Side-chain swaps in a minibinder against an Ead/Ea22-like protein

The starting design is an 85-residue minibinder that meets its target, an Ead/Ea22-like family protein from Symmachiella dynata, with a strand and a helix. All structures and binding outcomes here are computed, and none comes from an experiment.

Target sequence: MTSVKDTSAAHSPGPWNTWDYEDPDYPEVFIEDDNGYRVAYVDREVEDVNRANADARLIAAAPELLEIAEIHLAQCLKRIDYECEHLEDFWSEEGEQALTKLTTEAERIKELLAEINS

Starting binder: NEEVDVELPIGPSDDFTDLISSVRIVSVTEIDEDSKRYRVVLTSPEGKTRTMNVRLPADVEDPPEAIMRAVREVARAIRLGLLTI

Predicted starting complex, target first:
């Protein structure tokens, strides 16, 4: 089965923020994008309200976490390019492990970003 | 600094020949009493080249094998789209 990726899709622009009605009839906490459009909500009529509130804060942090991941990937790619050209210290035990760890880390970040943008 | 021309064999289990078709050591330089630098040229089937400067301990048991381990990491990085030749 083959799927066609829609490259026009983009997530809502950050930063995202939480808010609520402060009204027992509307217990949800909402996450809104920079334009005020609703992105998500978290139901707080649950047994663990502290977890619900923490989930909402994590969801609202998503654009900032994504930016950090993108910056870190760019730094990893620069370092990989340098290290593959200048293997000056890589054939110590630490050096061999460092290149492998860099490429593995970059691959994981790249895969995560690809999932987000799919 | 000694200029050389040593082509390293690519084994039948190496699956990167669509990315790197030739590996050659083109110079060896003694950096200090404890290490040597090998300049290695990778060539793609299309004729593009990339240079690697690999520093190995002077007492490493098998320098060609150590260099080929580095080549395999570079090939993996290229395959994954993390690097270009």
């Amino acid at each position: 089965m083959t799927s066609v990726k829609d490259t026009s899709a983009a997530h809502s622009p950050g930063p995202w923020n939480t808010w609520d009605y402060e009204d027992p009839d509307y217990p949800e906490v909402f996450i809104e994008d920079d334009n005020g459009y609703r992105v998500a909500y978290v139901d707080r009529e649950v047994e663990d309200v502290n977890r619900a509130n923490a989930d909402a804060r994590l969801i609202a942090a998503a654009p900032e976490l994504l930016e950090i991941a993108e910056i870190h990937l760019a730094q990893c790619l620069k370092r990989i390019d340098y290290e593959c050209e200048h293997l000056e210290d890589f054939w110590s035990e630490e050096g061999e492990q460092a290149l492998t760890k860099l490429t593995t880390e970059a691959e994981r970040i790249k895969e995560l970003l690809a999932e987000i943008n799919s | 600094n000694e200029e050389v021309d040593v082509e390293l064999p690519i084994g039948p289990s190496d699956d990167f020949t669509d990315l790197i078709s030739s590996v050659r050591i083109v110079s060896v330089t003694e950096i200090d009493e404890d290490s040597k630098r090998y300049r290695v040229v990778l060539t793609s089937p299309e004729g593009k080249t990339r240079t690697m400067n690999v520093r190995l301990p002077a007492d490493v048991e098998d320098p060609p094998e150590a260099i080929m381990r580095a080549v395999r990491e570079v090939a993996r990085a290229i395959r994954l789209g993390l690097l270009t030749i």

The binder's fourth strand runs along the target's E85 to W91 stretch, mostly loop, pairing backbone to backbone through N53 and R55. Nearby, binder R37 and R50 form salt bridges with target E88 and D81. The binder's first helix and the loop after it lie against the target's helices, with binder L82 touching L77, I80, T103 and A106. Each step makes one swap in the running best, initially this design.

1. Binder N53, on the fourth strand, hydrogen-bonds to the backbone of target E85 and L87. N53T, applied to this binder, yields predicted binding equivalent to the running best, so it is not kept. Threonine retains those bonds and adds one to target E88. The pairing relies largely on main-chain atoms, which probably explains the tolerance.

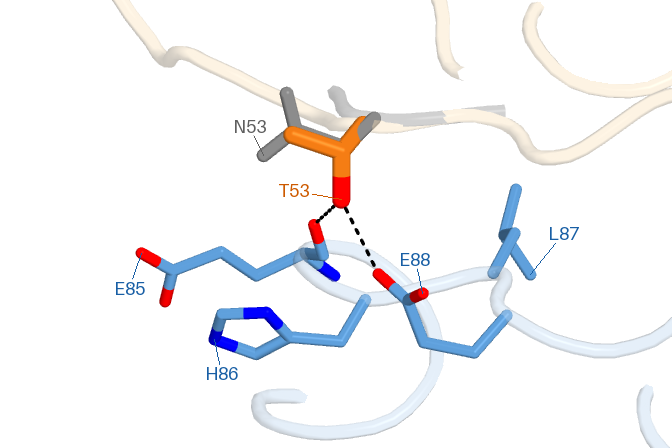
N53T near target E85, H86, L87 and E88, with the old side chain gray, the new one orange and target residues blue. Here and below, any dashes link polar atoms that lie close in one sampled model; the text goes by what most predictions agree on, which may be fewer bonds.

2. Binder R50, on the same strand, forms a salt bridge with target D81. Consider R50I, which is predicted to worsen binding greatly. The complex no longer has a reliable modelled arrangement. Isoleucine is short and uncharged, so losing the charge pair is the likely cause.

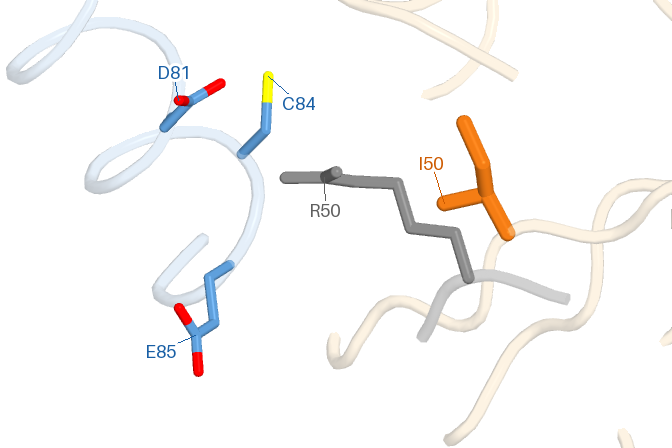
R50I with target D81, C84 and E85.

3. Binder R69, on the first helix, pairs with target E96. Engineered into the running best, the R69F mutation sharply loosens predicted binding. No trustworthy placement emerges. Plausibly, a rigid, greasy ring is a poor substitute for a flexible cation beside an acidic residue.

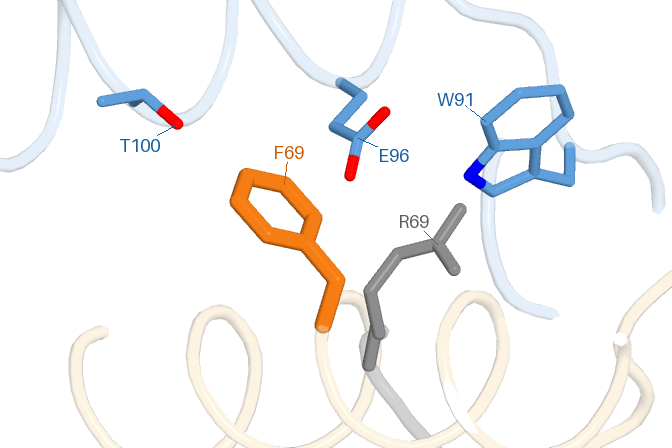
R69F with target W91, E96 and T100.

4. Binder V74, also on that helix, rests against target C84. The V74A variant is expected to bind far less tightly than the running best. Its docking is too uncertain to read contacts from, but removing two methyl groups may leave a gap in the nonpolar packing.

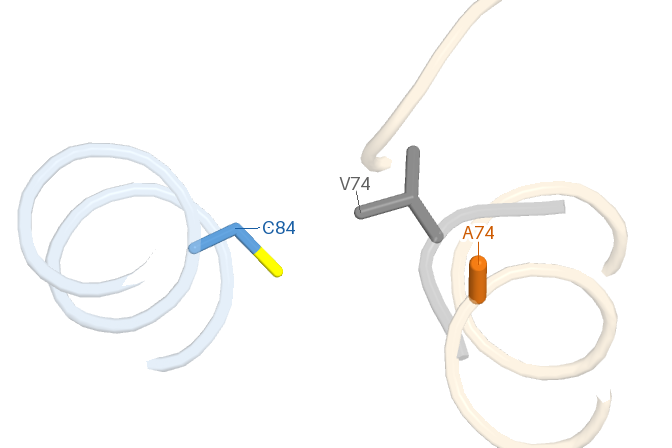
V74A beside target C84.

5. V74P replaces the same valine and its contact with target C84. Applied to this binder, it yields a much looser predicted complex, again without a dependable geometry. Like alanine, proline probably fails to fill valine's space, and it also lacks the amide hydrogen that a helix needs.

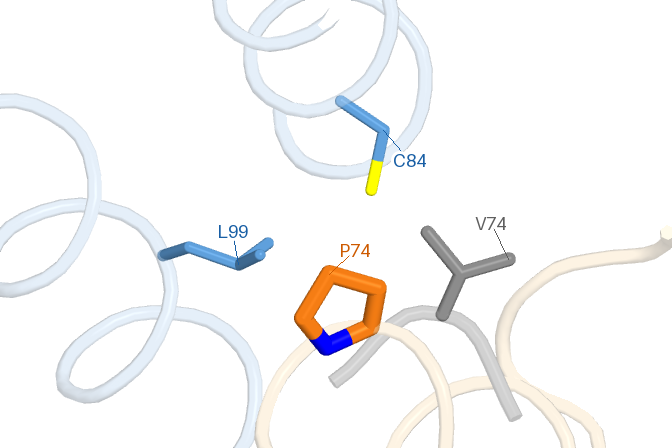
V74P with target C84 and L99.

6. Binder R55 pairs its backbone with target L87 and lays its side chain along E88. Consider R55F, which is predicted to weaken binding severely. The model cannot settle on how the partners meet. A bulky, uncharged ring likely suits this acidic loop poorly.

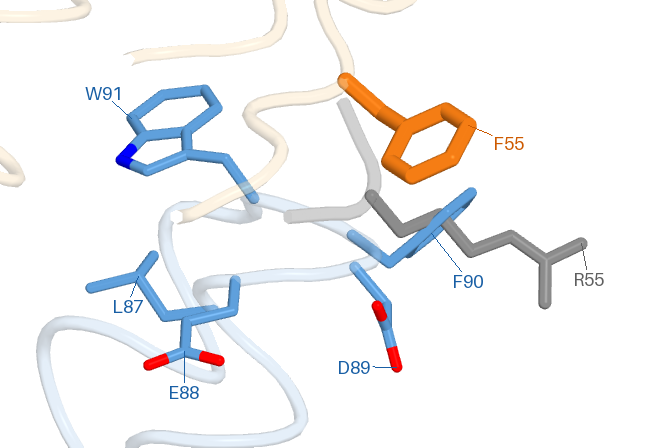
R55F with target L87, E88, D89, F90 and W91.

7. Binder L80, at the end of the first helix, touches target E107, while its backbone hydrogen-bonds to K110. Engineered into the running best, the L80K mutation tightens predicted binding and is carried forward. Lysine keeps both contacts and adds a salt bridge to E107, the likely benefit: its carbon chain still packs while its tip complements the acid. Elsewhere, binder E73 gains contact with target F90, and binder R76 loses its bonds to T103 and E107.

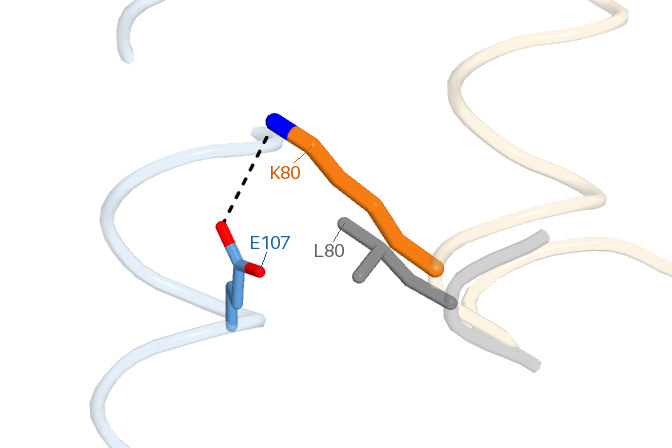
L80K beside target E107.

8. Binder E73, on the first helix, now touches target F90 and sits near the like charge of E96. The E73Y variant is expected to bind more tightly than the running best, and takes its place. Tyrosine packs against target F90, L99 and T103 and hydrogen-bonds to T103 and to T100, including its backbone. Better packing, polar bonds and relief of repulsion could all contribute. The gain comes even though binder K80 and G81 lose their backbone bonds to K110, and binder L82 loses contact with I80.

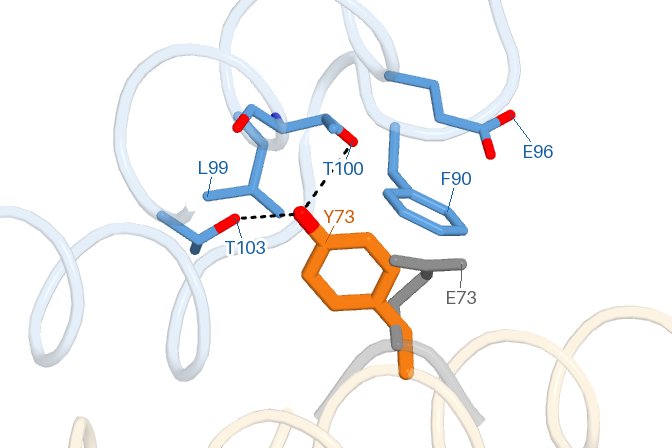
E73Y with target F90, E96, L99, T100 and T103.

9. Binder T17 lies in a loop with no lasting target contact. T17S, applied to this binder, yields predicted binding on a par with the running best and is not adopted. Serine makes no steady contact either, so the missing methyl presumably matters little.

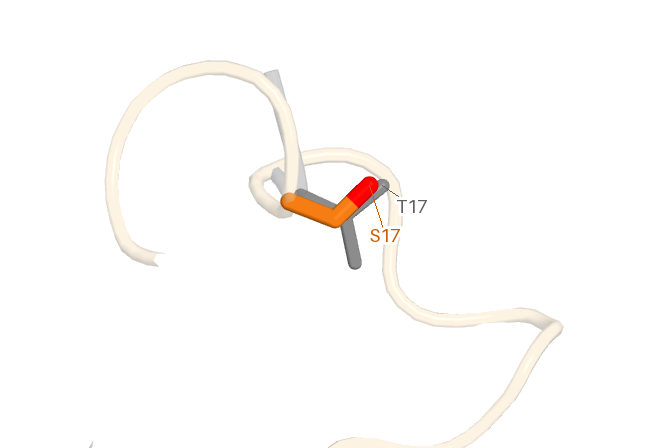
T17S, with no target residue close enough to draw.

10. Binder V54, on the fourth strand, packs against target L87. Consider V54T, which tends to worsen binding in the model. Threonine hydrogen-bonds to the L87 backbone, but the packing contact disappears. The two side chains are similar in shape, which suggests that this spot needs nonpolar character more than another hydrogen bond.

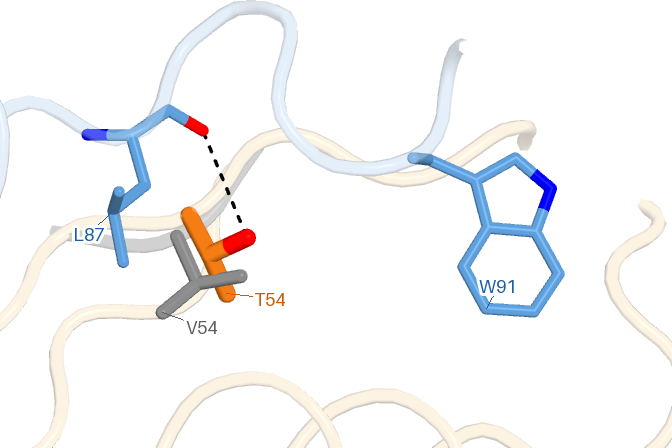
V54T with target L87 and W91.

11. Binder Y73 contacts target F90, L99, T100 and T103. Engineered into the running best, the Y73V mutation greatly loosens predicted binding. Valine touches F90, E96 and L99 but makes none of the bonds to the threonines, and probably lacks the reach to fill the site. Restored contacts from binder G81 to target K110 and from binder L82 to I80 do not compensate.

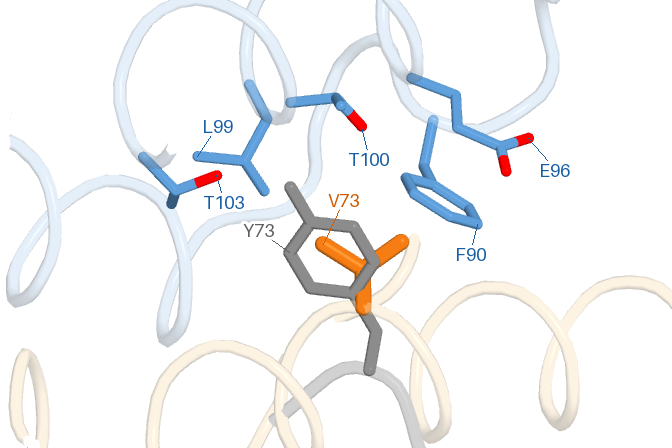
Y73V with target F90, E96, L99, T100 and T103.

12. Y73W replaces the same tyrosine, with its packing and its bonds to target T100 and T103. This variant is expected to bind less tightly than the running best, though the drop is smaller than with valine. Tryptophan packs widely, against target I80, E83, C84, L87, F90, L99 and T103, but loses the hydrogen bonds. Binder R50 and M52 gain contact with C84 and binder L82 with I80, while binder R37 loses its salt bridge to E88. A large ring seems to do only part of tyrosine's job.

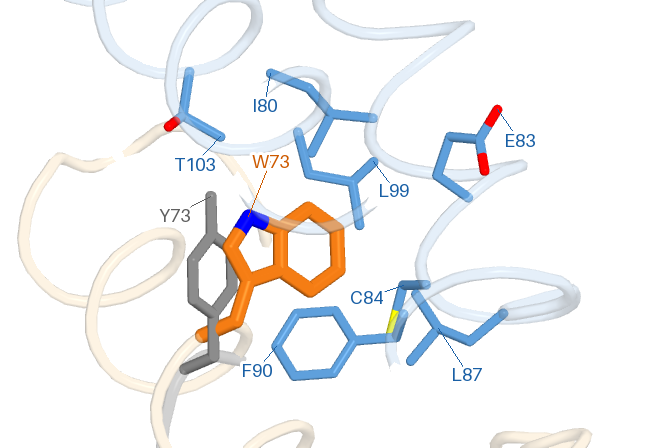
Y73W with target I80, E83, C84, L87, F90, L99 and T103.

13. Binder T51, on the fourth strand, only grazes target E85. T51N, applied to this binder, yields a predicted affinity much like that of the running best, so threonine stays. Asparagine sits more fully against E85 but forms no hydrogen bond or charge pair, which may be why little changes.

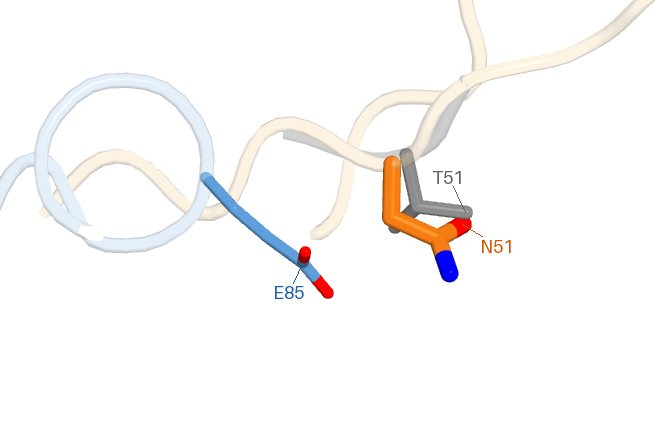
T51N beside target E85.

14. Binder K80 lies against target E107 and forms a salt bridge with it. Consider K80R, which tends to leave predicted binding alone. Arginine makes the same two interactions, suggesting that either long, positive side chain serves. Lysine is retained.

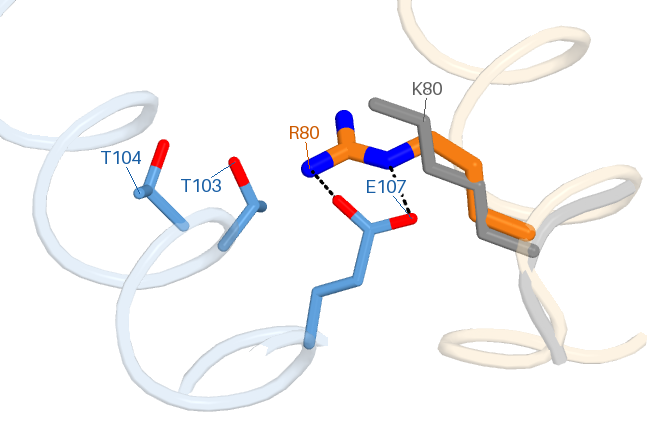
K80R with target T103, T104 and E107.

15. Binder A70, on the first helix, sits against target F90. Engineered into the running best, the A70V mutation loosens predicted binding. Valine keeps F90 and also reaches L87, so the contacts alone do not explain the loss. Crowding, or valine's weaker preference for helices, may be responsible.

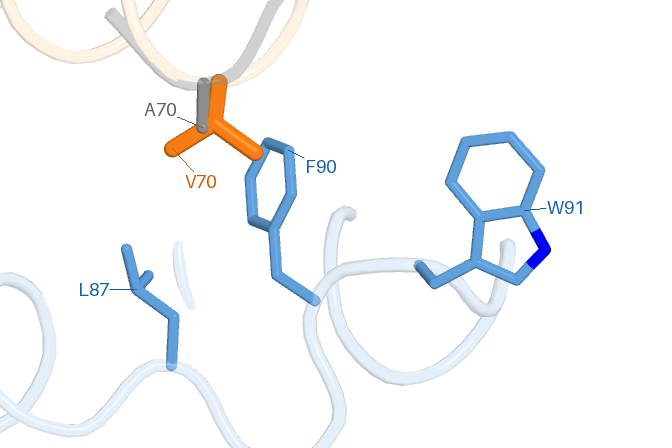
A70V with target L87, F90 and W91.

16. Binder A66, a helical turn earlier, touches target W91. The A66M variant is expected to bind about as well as the running best and is not taken up. Methionine meets the same tryptophan and nothing new, so there seems to be room for extra length but no reward for it.

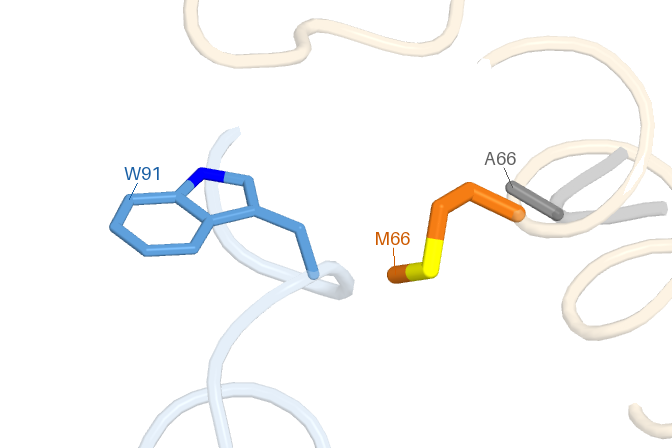
A66M beside target W91.

17. Binder R55 now has a salt bridge to target E88, alongside its packing there and its backbone pairing with L87. R55L, applied to this binder, yields a looser predicted complex. Leucine preserves the pairing and packing but cannot form the bridge. Together with R55F, this points to a preference for positive charge over hydrophobic bulk beside this loop.

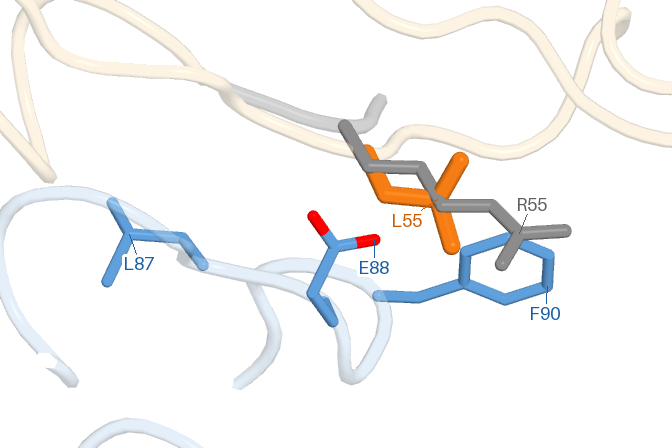
R55L with target L87, E88 and F90.

18. Binder L56, next along the strand, packs against target W91. Consider L56G, which is predicted to worsen binding. Glycine loses W91 and only brushes F90. Binder M52 picks up contact with target E85, but binder R55 loses its bridge to E88. Removing the side chain likely both uncovers the tryptophan and makes the strand more flexible.

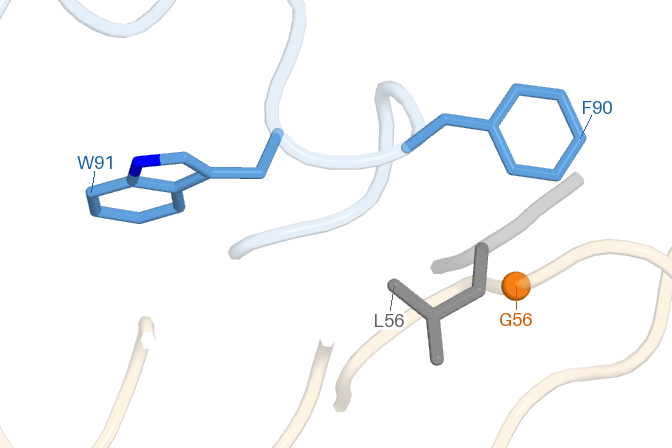
L56G with target F90 and W91.

19. Y73A removes the binder ring that lies against target F90, L99 and T103, along with the hydrogen bonds to T100 and T103. Engineered into the running best, it loosens predicted binding drastically. Alanine makes only a glancing contact with L99. As with valine, a small side chain probably leaves this site underfilled.

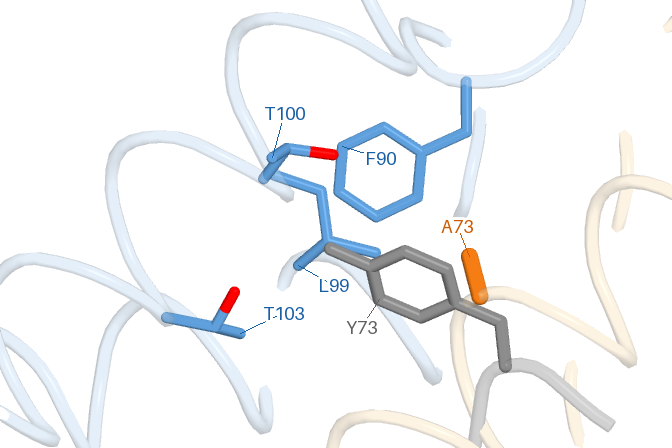
Y73A with target F90, L99, T100 and T103.

The overall best is the design from step 8, carrying L80K and E73Y. It is predicted to bind far better than the start, with a confidently modelled interface.

Final binder: NEEVDVELPIGPSDDFTDLISSVRIVSVTEIDEDSKRYRVVLTSPEGKTRTMNVRLPADVEDPPEAIMRAVRYVARAIRKGLLTI

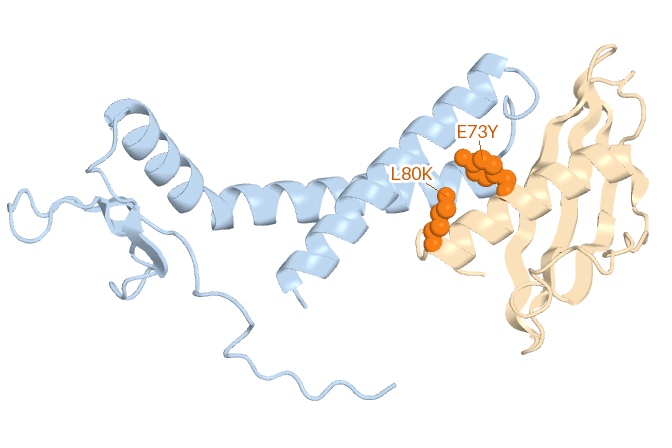
The whole final complex, with the target pale blue, the binder pale orange and the side chains that differ from the start as orange spheres.

So what does this target want? The predictions favor tyrosine at binder position 73, where it can both pack against target F90, L99 and T103 and hydrogen-bond to T100 and T103. Glutamate and tryptophan do less well, and valine and alanine fall far short of tyrosine.

They also favor positive side chains facing the target's acids: lysine or arginine at binder position 80 for E107, R50 for D81 and R55 for E88. Binder R69 is worth keeping too, given the result with phenylalanine, although its bridge to E96 is not among the final contacts. The strand pairing through binder positions 53 and 55 persists in the final model, with either asparagine or threonine tolerated at 53.

The nonpolar contacts appear to need a close fit: binder V54 on target L87, L56 on W91, A70 on F90 and V74 on C84. Binder L82, L83 and R37 also contact the target but are untested, while positions 17, 51 and 66 each accept the one swap tried. The predictions argue against hydrophobic replacements for the arginines at 50, 55 and 69, a polar group at 54, shrinking 56, 73 or 74, proline at 74 and valine at 70.